# Fitting a minibinder to an archaeal CoA-binding domain

How can a small helical protein hold a surface that is partly oily and partly charged? This site, on a CoA-binding domain-containing protein from Archaea, mixes aromatic and small aliphatic side chains with acidic and basic ones. A binder must cover nonpolar surface while leaving charged groups a partner or access to water. All structures and outcomes here are computed predictions, and none comes from an assay.

Target sequence: MHGDHAWLSAIRTVHVIGAGLNEDRPANRSFHDMREHGYRMVPVHPRDAGSSILGRPIMPHPWSSGDPEMFVLFLSPQIVLKEVRKWVIASRNIPFLWLQPGAESEEVRELLDSASLDYSAGKCWVTTSKGEGIVCDDPIPSLP

Starting binder, 83 residues: SDPRFLRLVRELRDVLVQLMPDGRAFIKLLRAIVGGNPNAERLAREFAAKYVKSREDTEEILRLVREMVALIRERRRARAAAQ

Backbone model:
């Protein structure tokens, strides 16, 4: 149903957490799938940092330069718990958190609720964005 | 998505572009509007009070938010009537 996620049309920058070079992983495939949709995407993957996906340098940490409106988390629930606890302790200005289906658990939801963080769970970022008709007017450029 | 709503989002963003040092606050306001939060206009006034000095710009922001709220209510009524 159109409209429930219409606010996605105002998202400009998204950090895609877990997006590395492995084309068999959902994060890589989702990054490619969204290349023509209206997000400026920054891939984040500690072990693959220094390489690029579609001309975008892979960053080692979610807190690279920039102020994204959203993180999309392609992480196990255990890693989500570990990372979010660190961000809260460090007093990070945490953006909206999109939990991909493999990233959620009751414990993750309890942590996010207790920290008063905004998140989505139970929905796929790719299919939700496509259902809202989010289309990139400009392709993802190579970084200079 | 509804083209009328997308136009209003763009117009609101254009008013706030030089003041959007925190795009996350803008997204939070939009999520409140889309979700039918009854306090959306109050949240918009608080947002404008923080970032906007001009009465004219404040009034434009509130006009846009009210139009967006009206569209969300219209969509909700239309959806309910279809069931």
């Amino acid at each position: 149903m159109h409209g429930d996620h219409a606010w996605l049309s105002a998202i400009r920058t998204v950090h895609v957490i877990g997006a590395g070079l492995n084309e068999d992983r959902p994060a890589n495939r989702s990054f490619h799938d969204m290349r023509e949709h209206g997000y400026r995407m920054v891939p984040v993957h500690p072990r693959d940092a220094g390489s690029s996906i579609l001309g975008r340098p892979i960053m080692p940490h979610p807190w690279s330069s920039g102020d994204p409106e959203m993180f999309v988390l392609f992480l196990s629930p255990q890693i989500v718990l570990k990372e979010v606890r660190k961000w809260v302790i460090a007093s990070r200005n945490i953006p909206f958190l999109w939990l991909q289906p493999g990233a959620e658990s009751e414990e993750v939801r309890e942590l996010l609720d207790s920290a008063s963080l905004d998140y989505s769970a139970g929905k796929c970022w790719v299919t939700t964005s496509k259902g809202e008709g989010i289309v990139c007017d400009d392709p993802i450029p190579s970084l200079p | 998505s509804d083209p009328r709503f997308l136009r209003l989002v763009r117009e609101l963003r254009d008013v706030l572009v030089q003041l959007m040092p925190d795009g996350r606050a803008f997204i939070k306001l939009l999520r409140a509007i889309v979700g039918g939060n009854p306090n959306a206009e109050r949240l918009a006034r608080e947002f404008a009070a923080k970032y906007v000095k001009s009465r004219e710009d404040t009034e434009e922001i509130l006009r846009l938010v009210r139009e967006m709220v009206a569209l969300i209510r219209e969509r909700r009524r239309a959806r309910a009537a279809a069931q």

The binder meets the target mainly through its helices 1 and 2. Each mutant is made from, and compared with, the best design so far, called the parent. Mutations are always in the binder, and target residues are labelled as such.

## 1. Positions 27, 31 and 75

Together, I to Y at position 27, R to G at 31 and R to N at 75 have a strongly unfavorable predicted effect on binding. In the parent's helix 2, I27 nestles against target W7, A10, I11 and E69, while R31 lies on target W7 and F96 and pairs with target D118. R75 is peripheral. The mutant has no reliably modelled placement. Crowding at 27 and the missing side chain at 31 are both plausible causes. The parent stays.

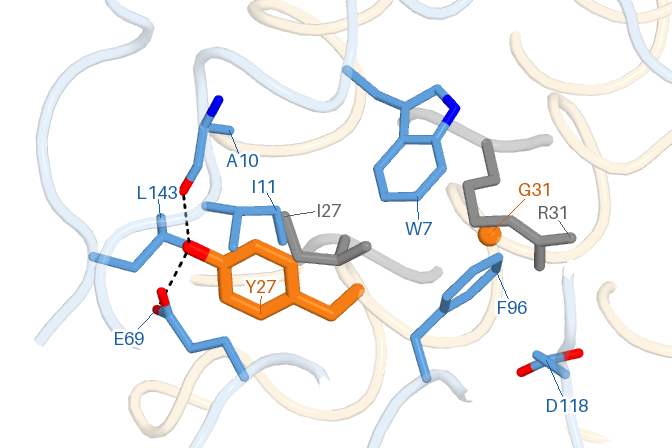
I to Y at 27 and R to G at 31 near target W7, A10, I11 and F96, with old side chains gray, new ones orange and target residues blue. Each close-up shows one of several predicted models, with close polar atoms joined by dashes; a bond that most other predictions lack is treated as absent in the text.

## 2. Positions 23 and 34

G to T at position 23 and V to I at 34 leave predicted binding about level. In helix 2, T23 now rests against target E69, and I34 adds target A6 to valine's partners, target D4 and W7. Hydrogen bonds from R24 to the target backbone disappear, however, so gains and losses may cancel. Neither mutation is kept.

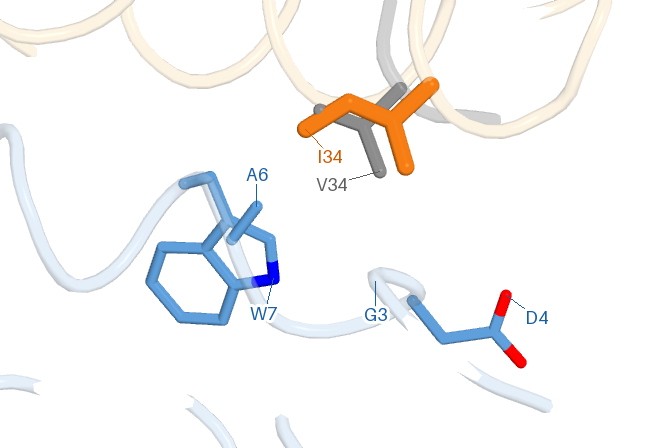
V to I at 34 beside target D4, A6 and W7.

## 3. Positions 26, 28 and 30

With F to S at position 26, K to R at 28 and L to Q at 30, the binder is predicted to outbind the parent. On helix 2, S26 gives up phenylalanine's contact with target A10, while Q30 settles against that alanine, which leucine only grazed. R28 keeps the salt bridge to target D118 and also packs against it. Helix 1 gains contacts with target A6 and S9, though R79 loses its salt bridge to target D4. No single mutation can be credited, and all three pass into the new parent.

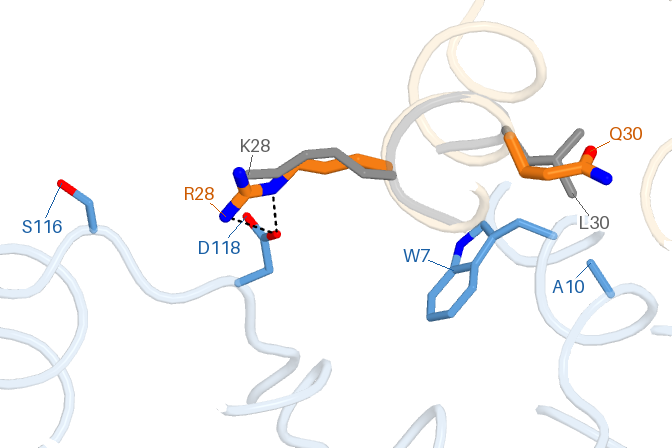
L to Q at 30 and K to R at 28, with target W7, A10, S116 and D118.

## 4. Position 13

R to D at position 13 severely undermines the modelled interaction. From helix 1, R13 packs against target A10 and R12, hydrogen-bonds to the backbone of that alanine and pairs with target E69. Aspartate is too short to do the same and brings negative charge toward an acid, which may explain why no dependable complex emerges. R13 stays.

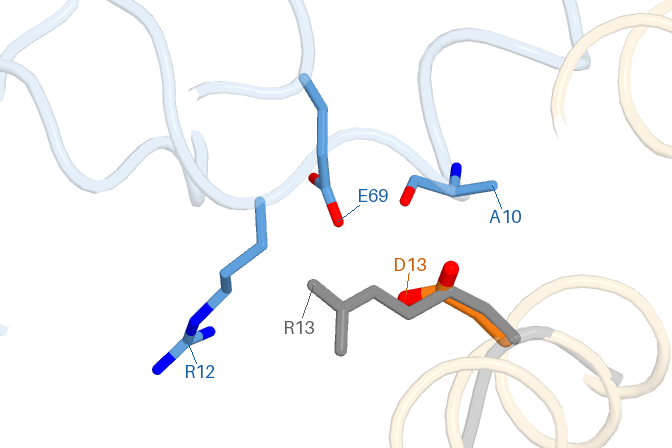
R to D at 13, overlaid on the parent's pose, with target A10, R12 and E69.

## 5. Position 22

The predicted effect of D to Y at position 22 is strongly unfavorable, and the mutant finds no convincing fit. D22, in the loop before helix 2, only brushes target N93, so its contacts do not explain the loss. Aspartate often stabilizes the start of a helix, and tyrosine may be unable to take that role. It is dropped.

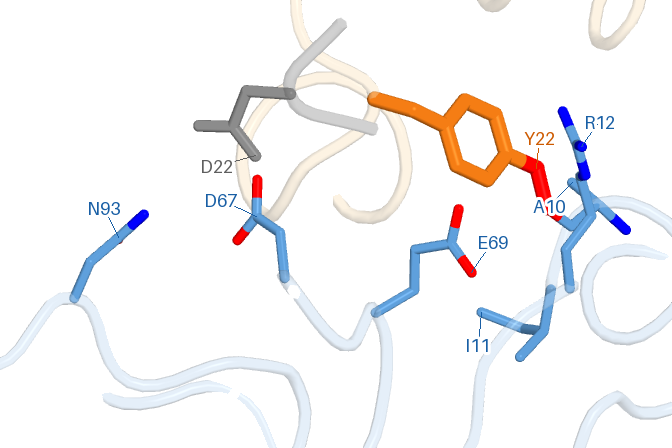
D to Y at 22, with target R12, D67, E69 and N93.

## 6. Position 26

S to R at position 26 sends predicted binding up. Serine makes no lasting contact from this spot in helix 2. Arginine forms a salt bridge with target E69 and a hydrogen bond to the backbone of target A10, so its reach and positive charge probably account for the gain. Elsewhere, V17 meets target R12, and R28 bonds to the backbone of target S116. This mutant becomes the parent.

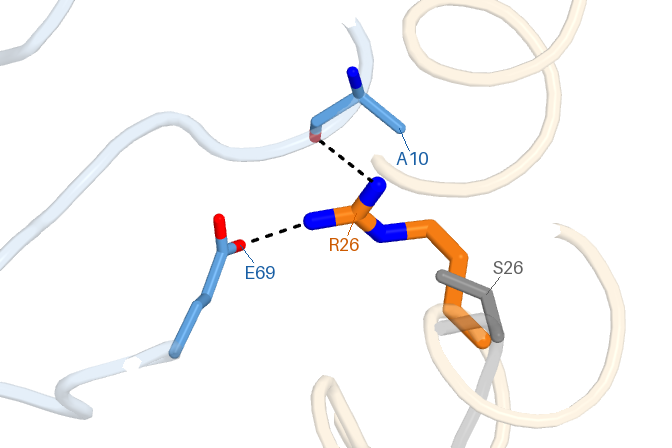
S to R at 26 beside target A10 and E69.

## 7. Position 30

With Q to W at position 30, the binder is expected to fall far short of the parent. Q30 lies against target A10, whereas the tryptophan mutant cannot be placed with confidence. A rigid double ring may be too large for a space that takes flexible leucine or glutamine. Q30 stays.

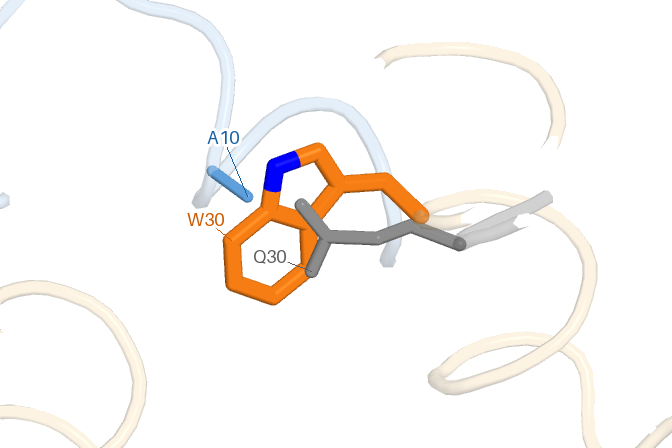
Q to W at 30 beside target A10.

## 8. Positions 6 and 24

L to A at position 6 and R to E at 24 together badly weaken the modelled interaction, leaving no trustworthy pose. L6 in helix 1 packs against target A6 and G133, a reach that alanine lacks. R24 in helix 2 skims several target residues, including D118, which could repel a glutamate. Either mutation could be responsible, and both are discarded.

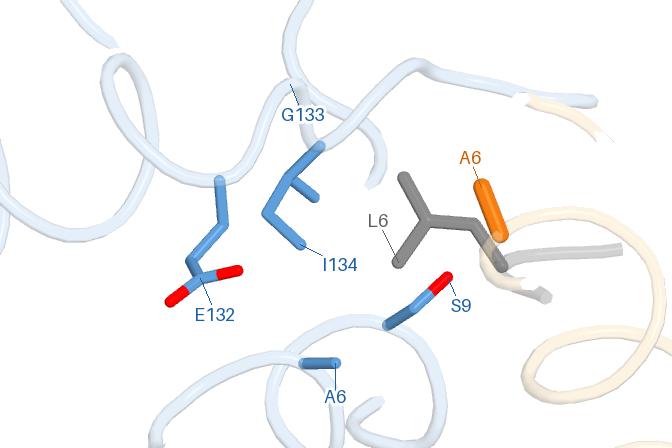
L to A at 6, overlaid on the parent's pose, with target A6, S9 and G133.

## 9. Position 22

D to L at position 22 has an unfavorable predicted effect. The faint contact with target N93 goes, and nothing replaces it. Leucine costs less than tyrosine did, but both results suggest that this loop prefers a small polar residue, perhaps for its own shape. D22 stays.

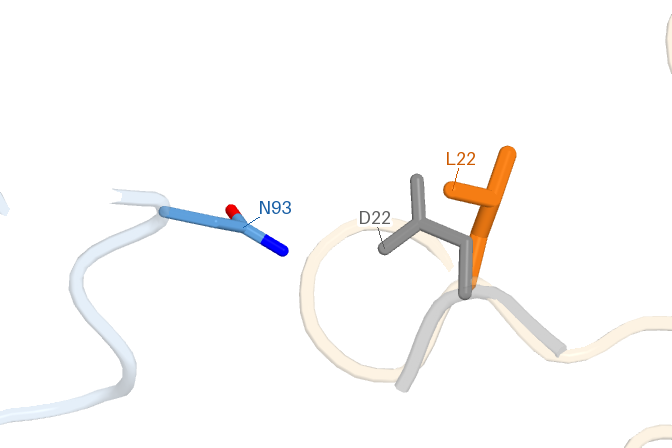
D to L at 22 near target N93.

## 10. Positions 27 and 28

I to V at position 27 and R to L at 28 bring predicted binding down. The shorter V27 keeps target I11 and touches target E69, but loses target W7 and A10. L28 can supply neither the salt bridge to target D118 nor the hydrogen bond to the backbone of target S116. Both losses could matter, and the parent is retained.

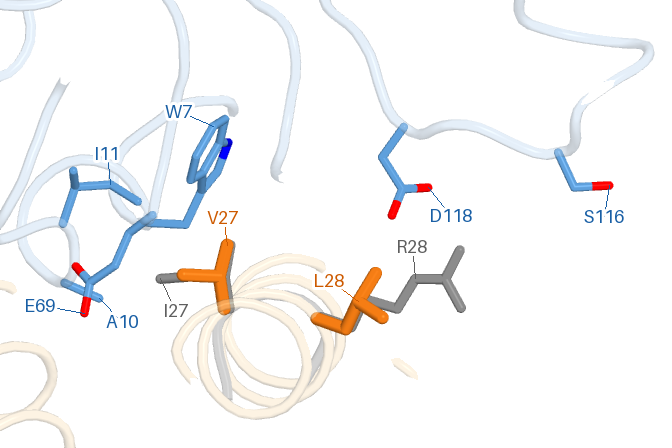
I to V at 27 and R to L at 28, with target W7, A10, I11, S116 and D118.

## 11. Position 31

With R to Y at position 31, the binder is predicted to underperform the parent. Tyrosine packs against target W7 and F96 just as arginine does, while R28 loses its bond to target S116. Arginine's charge may suit the faces of these rings, and nearby target D118, better than a neutral ring does. R31 stays.

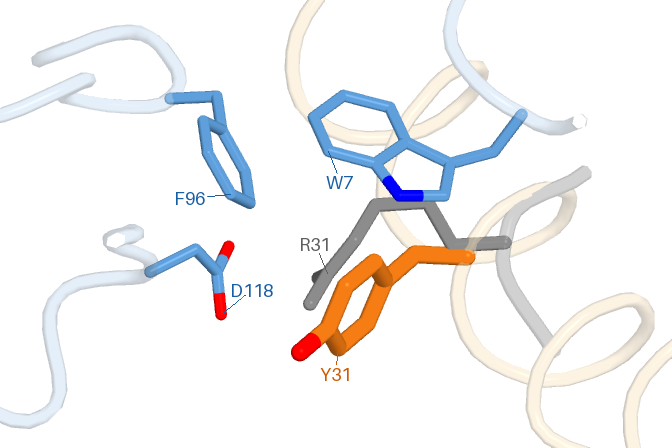
R to Y at 31, with target W7, F96 and D118.

## 12. Positions 13 and 21

R to K at position 13 and P to E at 21 undermine the modelled interaction. In this parent, R13 bonds to the backbone of target S9, packs on target A10 and R12, and pairs with target D137. K13 keeps only the alanine contact, which suggests that charge alone cannot replace arginine's broad hydrogen-bonding tip. Loop position 21 grazes target D67 either way, but glutamate adds a like charge and removes proline's rigidity, so it may share the blame. Neither is kept.

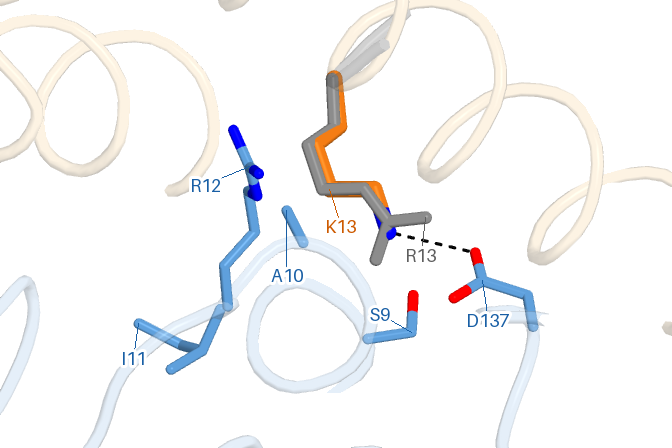
R to K at 13, with target S9, A10, R12 and D137.

## 13. Position 34

V to F at position 34 has a strongly unfavorable predicted effect. The ring adds target A10 to valine's partners, target A6 and W7, but the binder shifts. F5 and L6 leave target A6, and S1 loses a hydrogen bond to target E132. Isoleucine was tolerated here in mutant 2, so the larger ring probably levers helix 1 away. V34 stays.

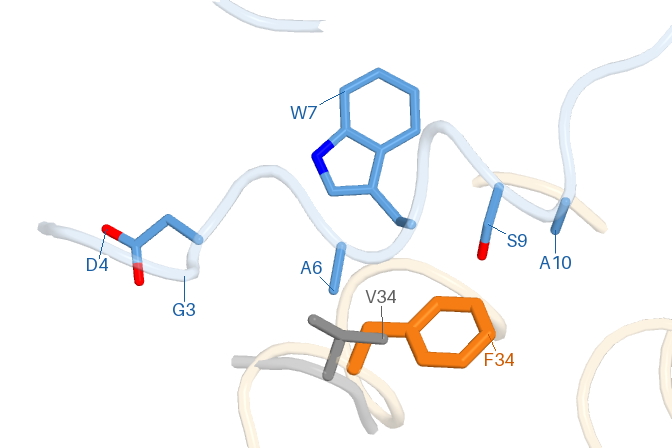
V to F at 34, with target A6, W7 and A10.

## 14. Positions 5, 9 and 31

F to Y at position 5, V to I at 9 and R to I at 31 lower predicted binding. In helix 1, Y5 still meets target A6, and I9 adds that residue to target S9 and A10. I31 keeps target W7 and F96 and reaches target M1. Despite new hydrogen bonds from D22 and G23, helix 2 loosens: I27 loses target W7, R28 loses target S116, and V34 loses target A6. Removing R31 may contribute, as in mutant 11, but is not isolated here. The parent stays.

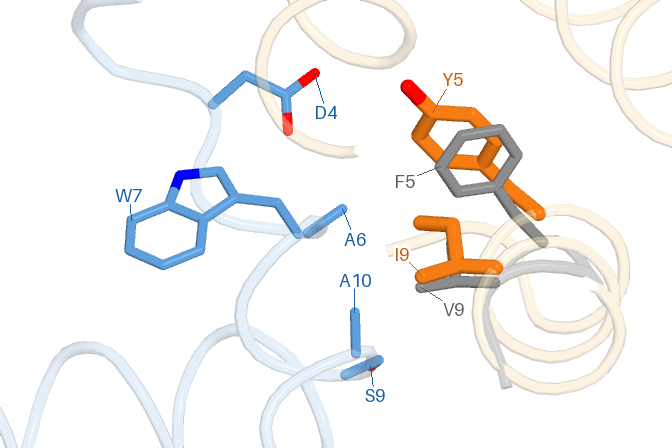
V to I at 9 and F to Y at 5, with target A6, S9 and A10.

## 15. Positions 5 and 79

With F to L at position 5 and R to E at 79, the binder is expected to outbind the parent. L5 preserves the contact with target A6. In helix 4, R79 only skims target M1, and E79 makes no persistent contact. V9 gains target W7 and D22 bonds to target N93, while R26 loses its backbone hydrogen bond. The smaller leucine may let helix 1 sit closer, though the credit cannot be divided. Both mutations enter the new parent.

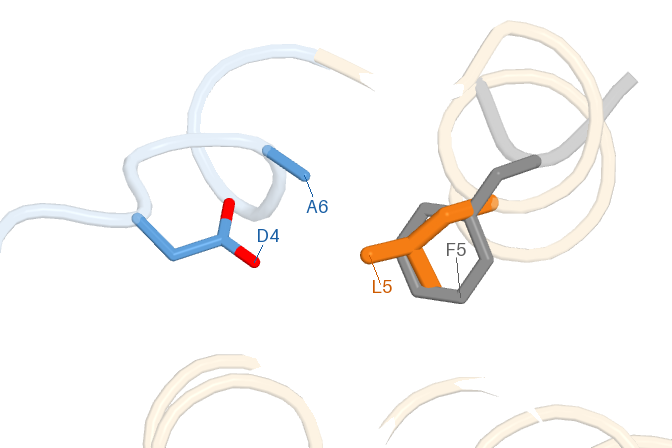
F to L at 5 beside target D4 and A6.

## 16. Positions 24 and 76

R to D at position 24 and R to A at 76 weaken the modelled interaction. R24 packs against target N93, whereas D24 just brushes target P95. The neighboring bonds from D22 to target N93 and R28 to target S116 also vanish. Position 76 in helix 4 has no stable contact in either form, so the acid at 24 is the likelier cause, consistent with mutant 8. The parent stays.

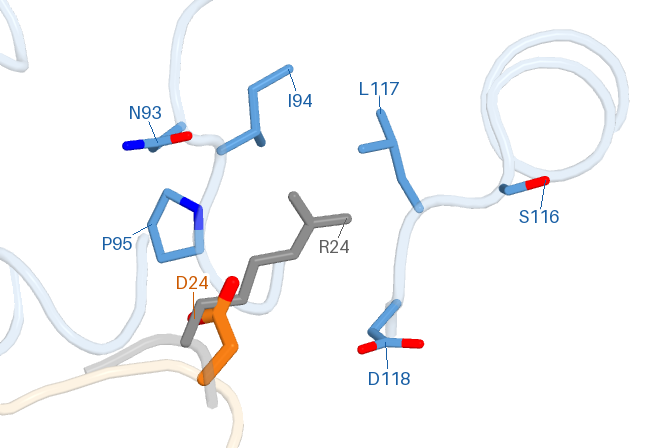
R to D at 24, with target N93, P95, S116 and D118.

## 17. Positions 7 and 67

R to A at position 7 and E to R at 67 have essentially no predicted effect on binding. These positions, in helices 1 and 4, make no sustained target contact before or after, which probably explains the tolerance. Neither mutation is kept.

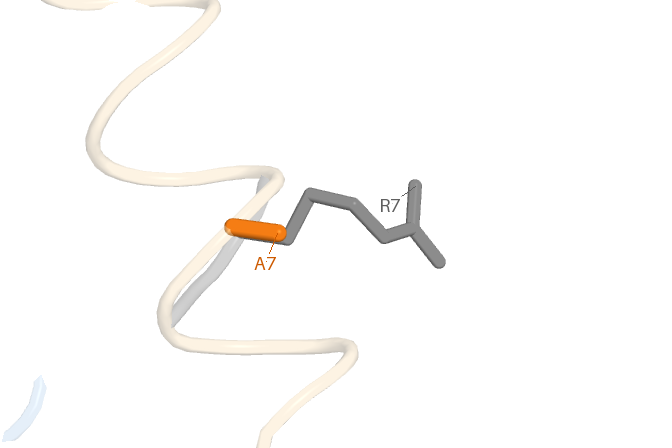
R to A at 7, with no target residue close enough to be drawn.

## The resulting design

The best design is mutant 15, which has a confidently modelled interface and is predicted to bind far better than the start. It carries F to L at 5, F to R at 26 (by way of S), K to R at 28, L to Q at 30 and R to E at 79.

Its sequence: SDPRLLRLVRELRDVLVQLMPDGRARIRLQRAIVGGNPNAERLAREFAAKYVKSREDTEEILRLVREMVALIRERRRAEAAAQ

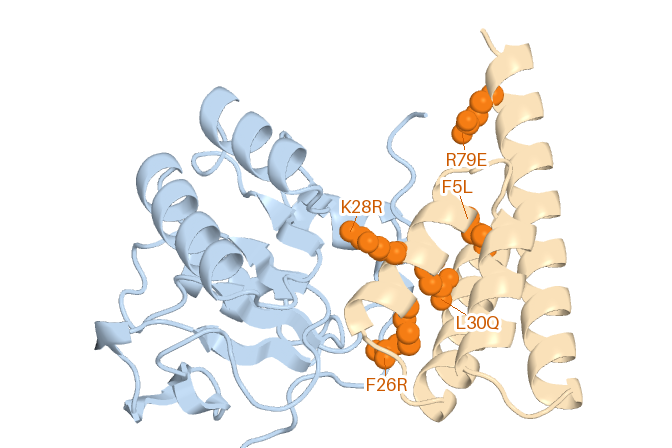
The whole final complex, with the target pale blue, the binder pale orange and side chains that differ from the start as orange spheres.

## What this target wants from a binder

The predictions favor modestly sized side chains against target A6, W7, A10 and I11. These come from L5, L6 and V9 in helix 1 and from I27, Q30 and V34 in helix 2. Large rings at 30 or 34 are strongly disfavored, and mutants that include a change at 27 or a truncation at 6 also fare worse.

Around that core, the predictions favor arginines: R13 for target D137 and the nearby backbone, R26 for target E69, R28 for target D118 and S116, and R31 against target W7 and F96. Single mutations support the choices at 13, 26 and 31, while the evidence for 28 comes from combined ones. At the edges, the models keep S1 bonded to target E132, and D22 and R24 beside target N93.

Avoid acids at 13 and probably 24, and bulky nonpolar or aromatic residues at 22. Judge each mutation by the whole interface, because a side chain that gains a contact can cost its neighbors theirs.